# Designing a Minibinder for a Fusobacterium YjcQ Family Protein

The target, a YjcQ family protein from Fusobacterium (possibly a single domain of it): MKDYFVSMYQILKLIEYCSHQDRFDYSLFEEDNLQISDKELKIILKNILNEELITGIILFPNLDGFKAVSPQLTTKGYEYLAENSSMKKAYKIAKEIKGWFPGF

The starting binder, a 65-residue minibinder: SLEDYRRAFSEIVKKYPTEKVLENYSFFLTAVEQYEQSKNKERGERRALRISRLLLEQMKAVVAQ

Backbone model:
Amino acid sequence: MKDYFVSMYQILKLIEYCSHQDRFDYSLFEEDNLQISDKELKIILKNILNEELITGIILFPNLDGFKAVSPQLTTKGYEYLAENSSMKKAYKIAKEIKGWFPGF
Amino acid sequence: SLEDYRRAFSEIVKKYPTEKVLENYSFFLTAVEQYEQSKNKERGERRALRISRLLLEQMKAVVAQ
Repeated sequence: MKDYFVSMYQILKLIEYCSHQDRFDYSLFEEDNLQISDKELKIILKNILNEELITGIILFPNLDGFKAVSPQLTTKGYEYLAENSSMKKAYKIAKEIKGWFPGF
Repeated sequence: SLEDYRRAFSEIVKKYPTEKVLENYSFFLTAVEQYEQSKNKERGERRALRISRLLLEQMKAVVAQ
């Protein structure tokens, strides 16, 4: 079972990456890349939104899935990433899994 | 098939172009985009079909009120 906070850190980093791209890459959020289910992804995204760590993600009502509309990290989102430097080590190890970022 | 769902959604949008119906339709189009981007087309199609079915059920319930 994948650590919740490792997954949360990974999701925030992927959203940051996509916010600098011309197009949002939904394939980065697939179960094979995140090693979590669509249900778990929705739970984490809901918590991220409730904590105001991002903008521009809309969850599908009453089912698993989301829509990205110019998503970005907020200042609180960037602060979260900075404060969780121990998760940075876990993220670095997990980044060896190809497909997290296009071209890597 | 996703084409069958696309036709069904289009017909409902034509009859009931309300804000809720249009929003639900946009979620369906996003689900199709997610399938088009998917790296595993077999799993991606199953996911898109499941999402499409649930969204269509929600839309039909909304218009039946």

The site on the target has an aromatic and hydrophobic patch made of Y26, I58, F60, P61 and L63. It also offers the acidic E30, D32, D38 and D64 and the basic R23 and K67. The binder meets it with helix 2, helix 3 and the loop between them.

Every structure and binding outcome described here is computed, not measured. Each candidate is made from, and compared with, the best design so far, called the parent.

## 1. S26G/E33Y

This pair in helix 2 is strongly disfavored by the calculation. In the parent, binder S26 hydrogen-bonds to target K67, while binder E33 forms a salt bridge with target R23 and rests against target Y26. The candidate has no reliable pose. Glycine has no hydroxyl and tends to loosen helices, and tyrosine lacks the charge for a salt bridge, so either could be responsible.

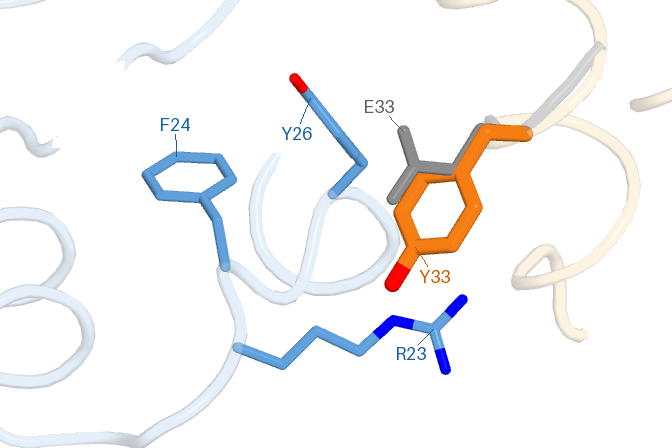
E33Y near target R23, F24 and Y26, overlaid on the parent's pose, with the old side chain gray, the new one orange and target residues blue. Only one of the repeated predictions is pictured each time, with dashes for its possible hydrogen bonds; the description keeps to bonds found in a majority of the models.

## 2. S38A/R43K

The candidate carrying these substitutions comes out ahead in the prediction. Binder residue 38, in the loop, only grazes target E30 as either serine or alanine. In helix 3, lysine keeps the salt bridge that arginine made with target D32. The contacts do not explain the gain. This candidate becomes the parent.

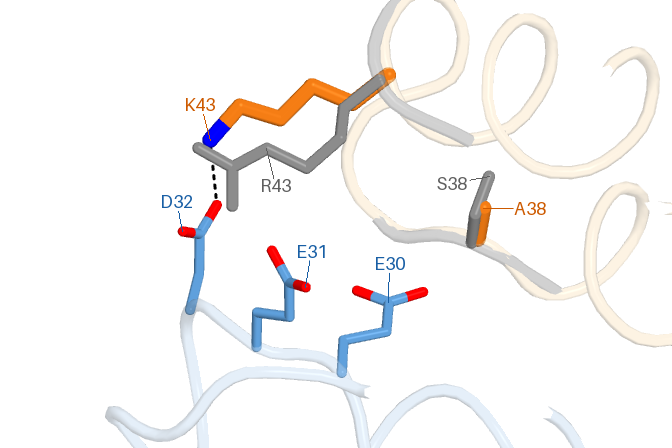
R43K and S38A with target E30, E31 and D32.

## 3. I51L/L55M

These helix 3 substitutions are predicted to weaken binding greatly. Binder I51 sits against target F60 and L63, whereas leucine only brushes them and D64. Binder M55 retains the leucine's contact with L63 and also reaches F60. Both changes preserve hydrophobic character, so side-chain shape probably matters, and the looser fit at 51 is one possible cause.

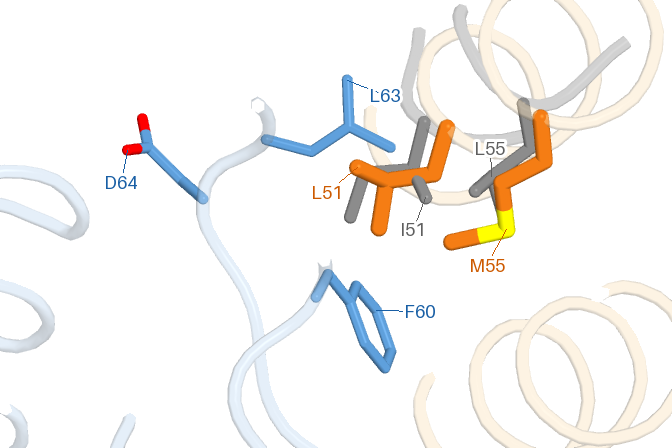
I51L and L55M with target F60, L63 and D64.

## 4. A38R/I51F

With this pair, the design falls far behind in the prediction and cannot be placed with confidence. Arginine puts a long, charged side chain where the binder's alanine hardly met target E30. Phenylalanine puts a rigid ring where isoleucine fitted against target F60 and L63. Either may be too bulky for its surroundings.

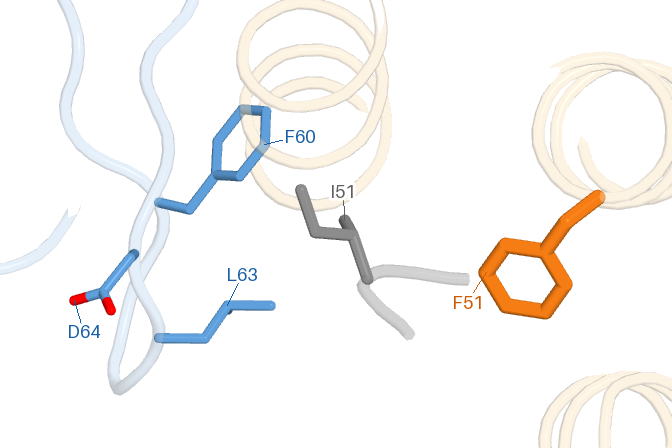
I51F overlaid on the parent's pose, beside target F60, L63 and D64.

## 5. T30A/I51R

The calculation favors this combination. Binder A30 keeps the threonine's contacts with target F60 and K67 but loses target Y26. Binder R51 gives up F60, lies along target L63 and D64, and forms salt bridges with target D38 and D64.

The neighbors adjust. Binder R47 switches its salt bridge from target D38 to E30, binder R50 gains one to D64, and binder S26 settles against K67. Arginine plausibly suits position 51 because its aliphatic stem can cover a leucine while its charged tip reaches the acids, although neither substitution is tested alone. Both pass into the new parent.

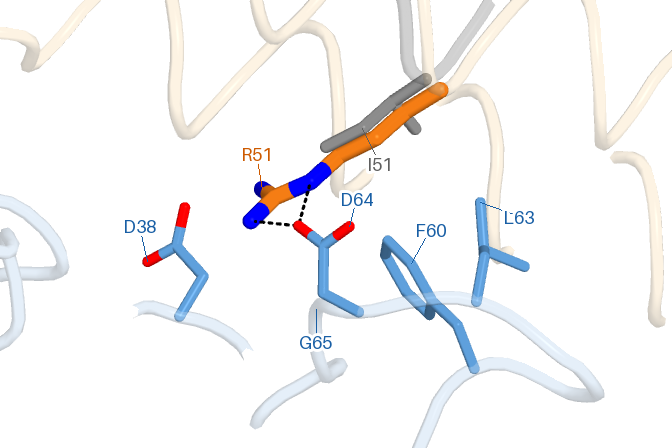
I51R with target D38, F60, L63, D64 and G65.

## 6. N24L/S26D

The calculation heavily disfavors these helix 2 substitutions and yields no dependable pose. Binder N24 has no lasting target contact, while binder S26 touches and hydrogen-bonds to target K67. An aspartate beside a lysine looks attractive, but it needs the right geometry and is costly to strip of water. Leucine at 24 could also act indirectly, through the binder's fold.

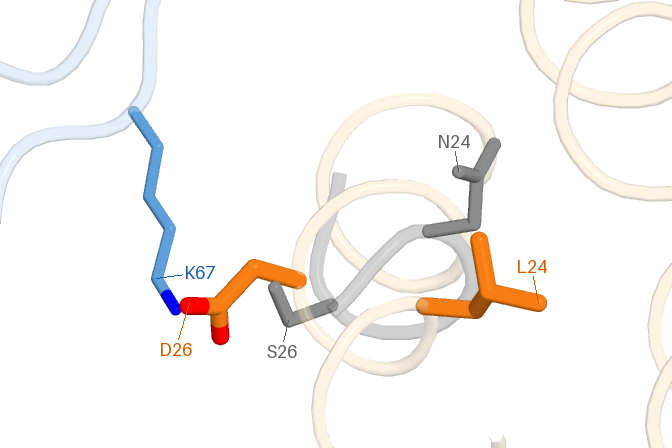
S26D and N24L overlaid on the parent's pose, with target K67.

## 7. L22K/A30T/A31V

Together, these helix 2 substitutions are predicted to strengthen binding. Binder residue 22 has no steady contact before or after. Restoring threonine at 30 recovers the contact with target Y26, alongside F60 and K67. Binder V31 sits against F60, which alanine scarcely reached, while binder S26 keeps only its hydrogen bond to K67.

Fuller coverage of the aromatic rings is a reasonable explanation, though the credit cannot be divided. All three substitutions are carried forward.

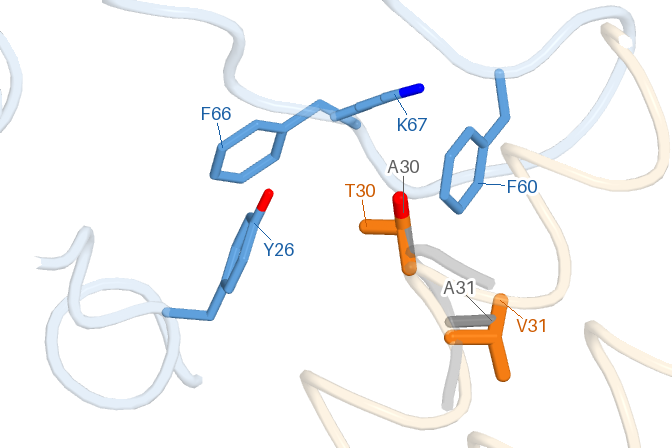
A30T and A31V with target Y26, F60, F66 and K67.

## 8. Q34M/Q37K

This candidate comes out far behind in the prediction, without a trustworthy pose. In the parent, both glutamines of helix 2 lean on target Y26. Binder Q34 also hydrogen-bonds to the backbone of target F66, and binder Q37 to that of target F24 and Y26. Methionine cannot reproduce an amide's hydrogen bonds, and lysine can donate but not accept them, so lost backbone recognition is a likely cause.

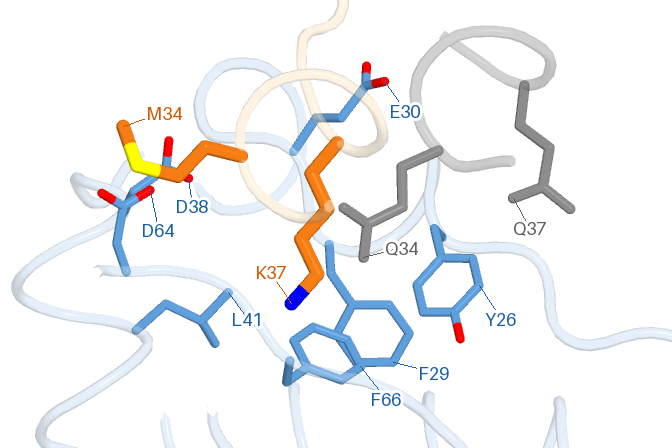
Q37K and Q34M overlaid on the parent's pose, with target residues including Y26, E30, D38 and F66.

## 9. E33K/R47H/L55I

A large loss of binding is predicted for this trio, and its placement is uncertain. In the parent, binder E33 touches target Y26, R47 pairs with target E30, and L55 contacts target L63. Lysine brings positive charge toward target R23, histidine is shorter than arginine and mostly neutral, and isoleucine branches closer to the backbone than leucine. Any of these might disturb the fit.

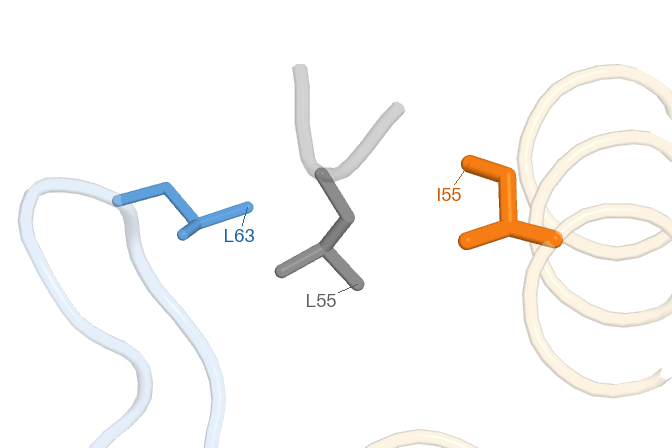
L55I overlaid on the parent's pose, beside target L63.

## 10. K39E/Q58E

Introducing these two glutamates is strongly disfavored by the calculation, and no convincing pose emerges. Binder K39, in the loop, lies against target S27 and makes a backbone hydrogen bond with target E30. Binder Q58, in helix 3, touches target P61 and hydrogen-bonds to its backbone. Added negative charge may be repelled by this acidic site, and glutamate cannot donate a hydrogen bond as glutamine does.

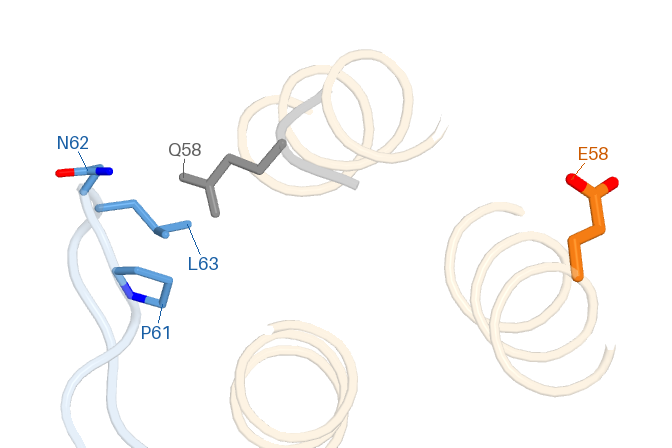
Q58E overlaid on the parent's pose, with target P61, N62 and L63.

## 11. Q34R/K39R

The two arginines leave the design far behind in the prediction. Binder R34 still touches target Y26 but loses the hydrogen bond to the F66 backbone. Binder R39 still touches target S27, but the backbone hydrogen bond with E30 disappears, and the pose shifts. This suggests that those bonds help hold the binder in register.

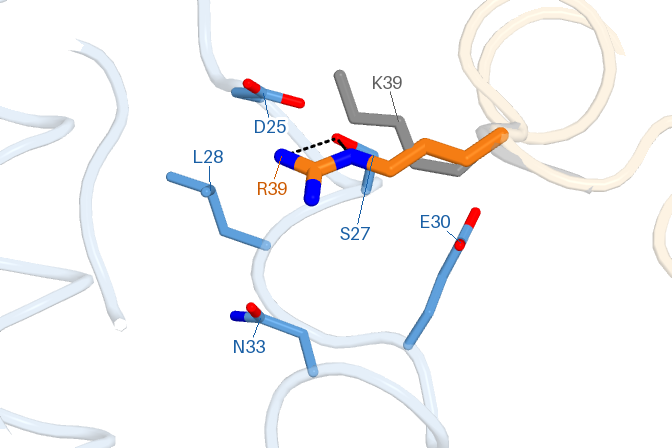
K39R with target D25, S27, L28, E30 and N33.

## 12. Q37R/K39R/R50L

Predicted binding weakens sharply with these substitutions. Binder R37 loses the glutamine's hold on target F24 and Y26 and brings positive charge close to target R23. Binder L50 cannot keep the salt bridge to target D64, and binder R51 loses its own salt bridge and packing there too. This time R39 preserves the lysine's contacts, which points toward positions 37 and 50 as the likelier causes.

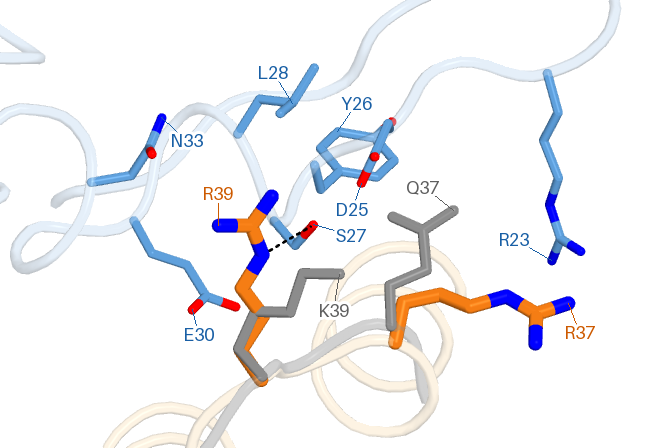
Q37R and K39R with target residues including R23, Y26, S27 and E30.

## 13. T30Y/Q37L

The calculation strongly disfavors this pair and cannot settle on a pose. Binder T30 nestles among target Y26, F60 and K67, where both alanine and threonine have fitted but tyrosine may be too large. Leucine at 37 could offer a hydrophobic surface to Y26, but it cannot make the glutamine's hydrogen bonds to the target backbone.

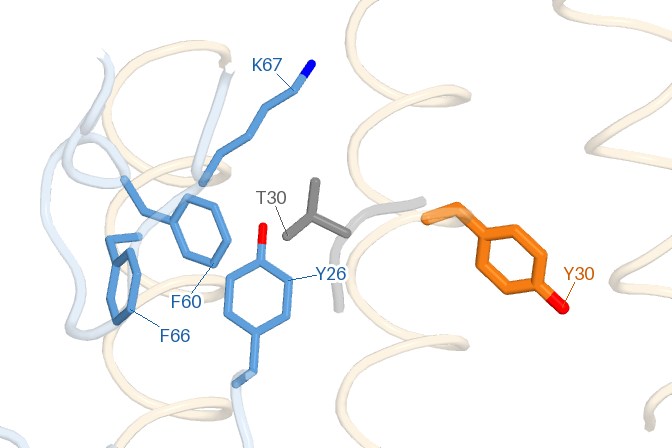
T30Y overlaid on the parent's pose, among target Y26, F60, F66 and K67.

## 14. S26D/F27D/R51Y

This candidate trails the parent by a wide margin in the prediction. Binder D26 only skims target K67, losing the serine's hydrogen bond. Binder D27 forms a salt bridge with K67 and still touches F60, but gives up the phenylalanine's contacts with target I58 and P61. Binder Y51 keeps L63 and hydrogen-bonds to target D38, but lacks the arginine's salt bridges.

Elsewhere, binder T30 leaves target Y26, R50 leaves D64, and R47 moves from E30 back to D38. The new charge pairs apparently cannot repay so much lost packing and charge complementarity.

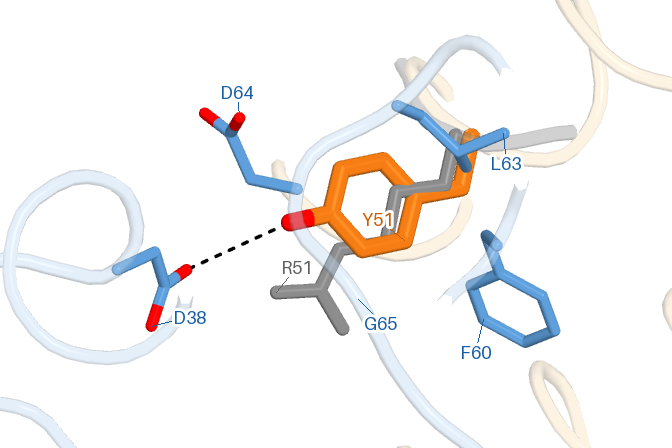
R51Y with target D38, F60, L63, D64 and G65.

## 15. T30E/Q34E/R50K

These substitutions are predicted to weaken binding substantially, and the pose is unresolved. Glutamate at 30 places a charge where the binder's threonine meets target Y26 and F60, a cost that nearby K67 may not offset. Glutamate at 34 removes the amide that bonds to the target F66 backbone. Lysine at 50 keeps the positive charge, but whether it still reaches target D64 is unknown.

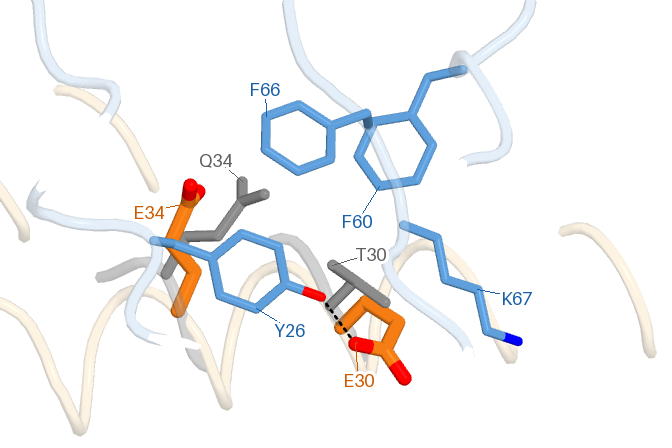
T30E and Q34E with target Y26, F60, F66 and K67.

## 16. E33L/Q37N

This pair comes out behind in the prediction. Binder L33 makes only glancing contact with target Y26, which the glutamate rested against. Binder N37 loses Y26 and the backbone hydrogen bonds, and merely brushes target S27 and E30. Asparagine has the same amide as glutamine on a chain one carbon shorter, so reach seems to matter as well as chemistry.

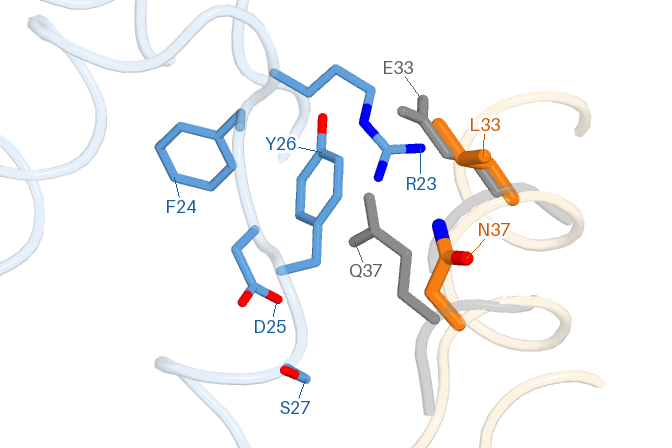
Q37N and E33L with target R23, F24, D25, Y26 and S27.

## 17. L54F/L55M

Exchanging these leucines is heavily disfavored by the calculation, which finds no secure placement. In the parent, both project from helix 3 onto target L63. A phenylalanine ring may crowd that contact, and methionine is more flexible than leucine. L55M also appears in the disfavored candidate 3, but is never tested alone.

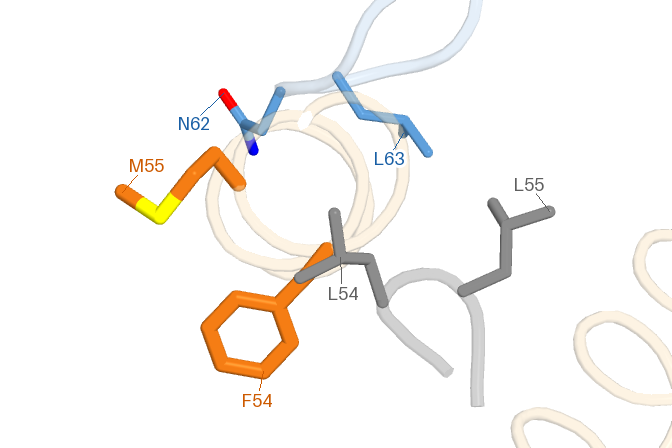
L54F and L55M overlaid on the parent's pose, with target N62 and L63.

## 18. V31S/A38I

The prediction puts this candidate well behind the parent. Binder S31 scarcely reaches target F60, which valine covered. Binder I38 presses against target E30, while neighboring K39 loses its contacts with S27 and E30. Binder K43 trades target D32 for E31, and salt bridges appear from binder E33 to target R23 and from binder R47 to target D38. These gains apparently do not compensate for thinner coverage of F60 and the disturbed loop.

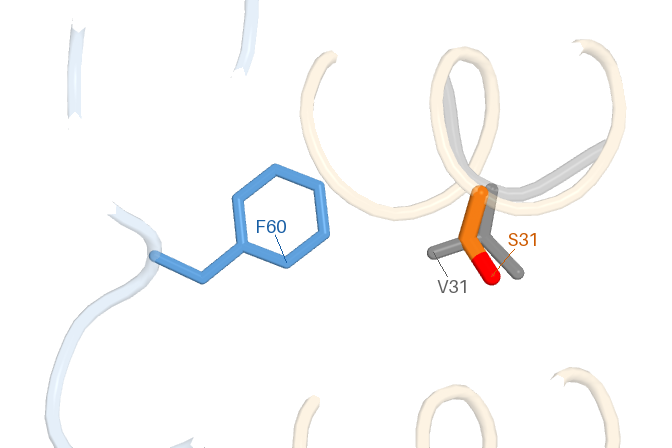
V31S beside target F60.

## What this target wants from a binder

The best design is candidate 7, which differs from the start by L22K/A31V/S38A/R43K/I51R. It comes out far ahead of the start in the prediction, with a confidently modelled interface.

Its sequence is: SLEDYRRAFSEIVKKYPTEKVKENYSFFLTVVEQYEQAKNKEKGERRALRRSRLLLEQMKAVVAQ

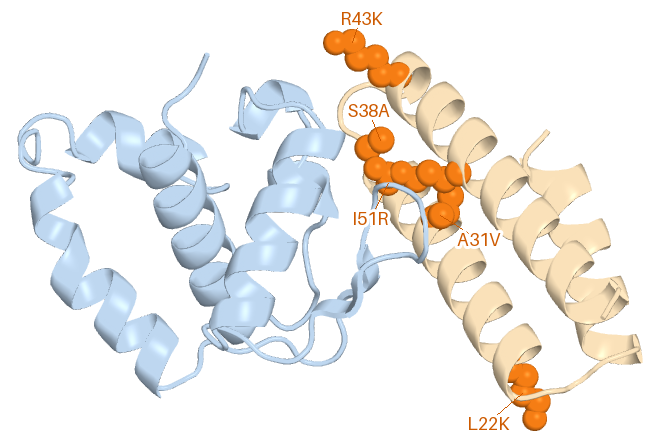
The final complex, with the target pale blue, the binder pale orange and the side chains that differ from the start as orange spheres.

Because the substitutions come in groups, the preferences at individual positions are inferences. On helix 2, the predictions favor an aromatic F27 against target I58, F60, P61 and K67, with compact T30 and V31 completing the cover of F60. They favor serine at 26 for its hydrogen bond to K67, and glutamines at 34 and 37 to reach the target backbone while flanking target Y26 together with binder E33.

In the loop, the favored design has a small residue at 38 and lysine at 39. On helix 3, the predictions favor positive side chains facing the target's acids: K43 to D32, R47 to E30, R50 to D64, and R51 to both D38 and D64. Binder L54 and L55 supply hydrophobic contact with target L63, and Q58 bonds to the backbone of target P61.

The predictions disfavor candidates that replace the backbone-binding glutamines, put bulky residues at 30, 38 or 54, or put leucine or an aromatic ring at 51. They also disfavor those that add acidic side chains to the interface or positive charge near target R23. A new salt bridge does not ensure a predicted gain when existing packing and hydrogen bonds are lost.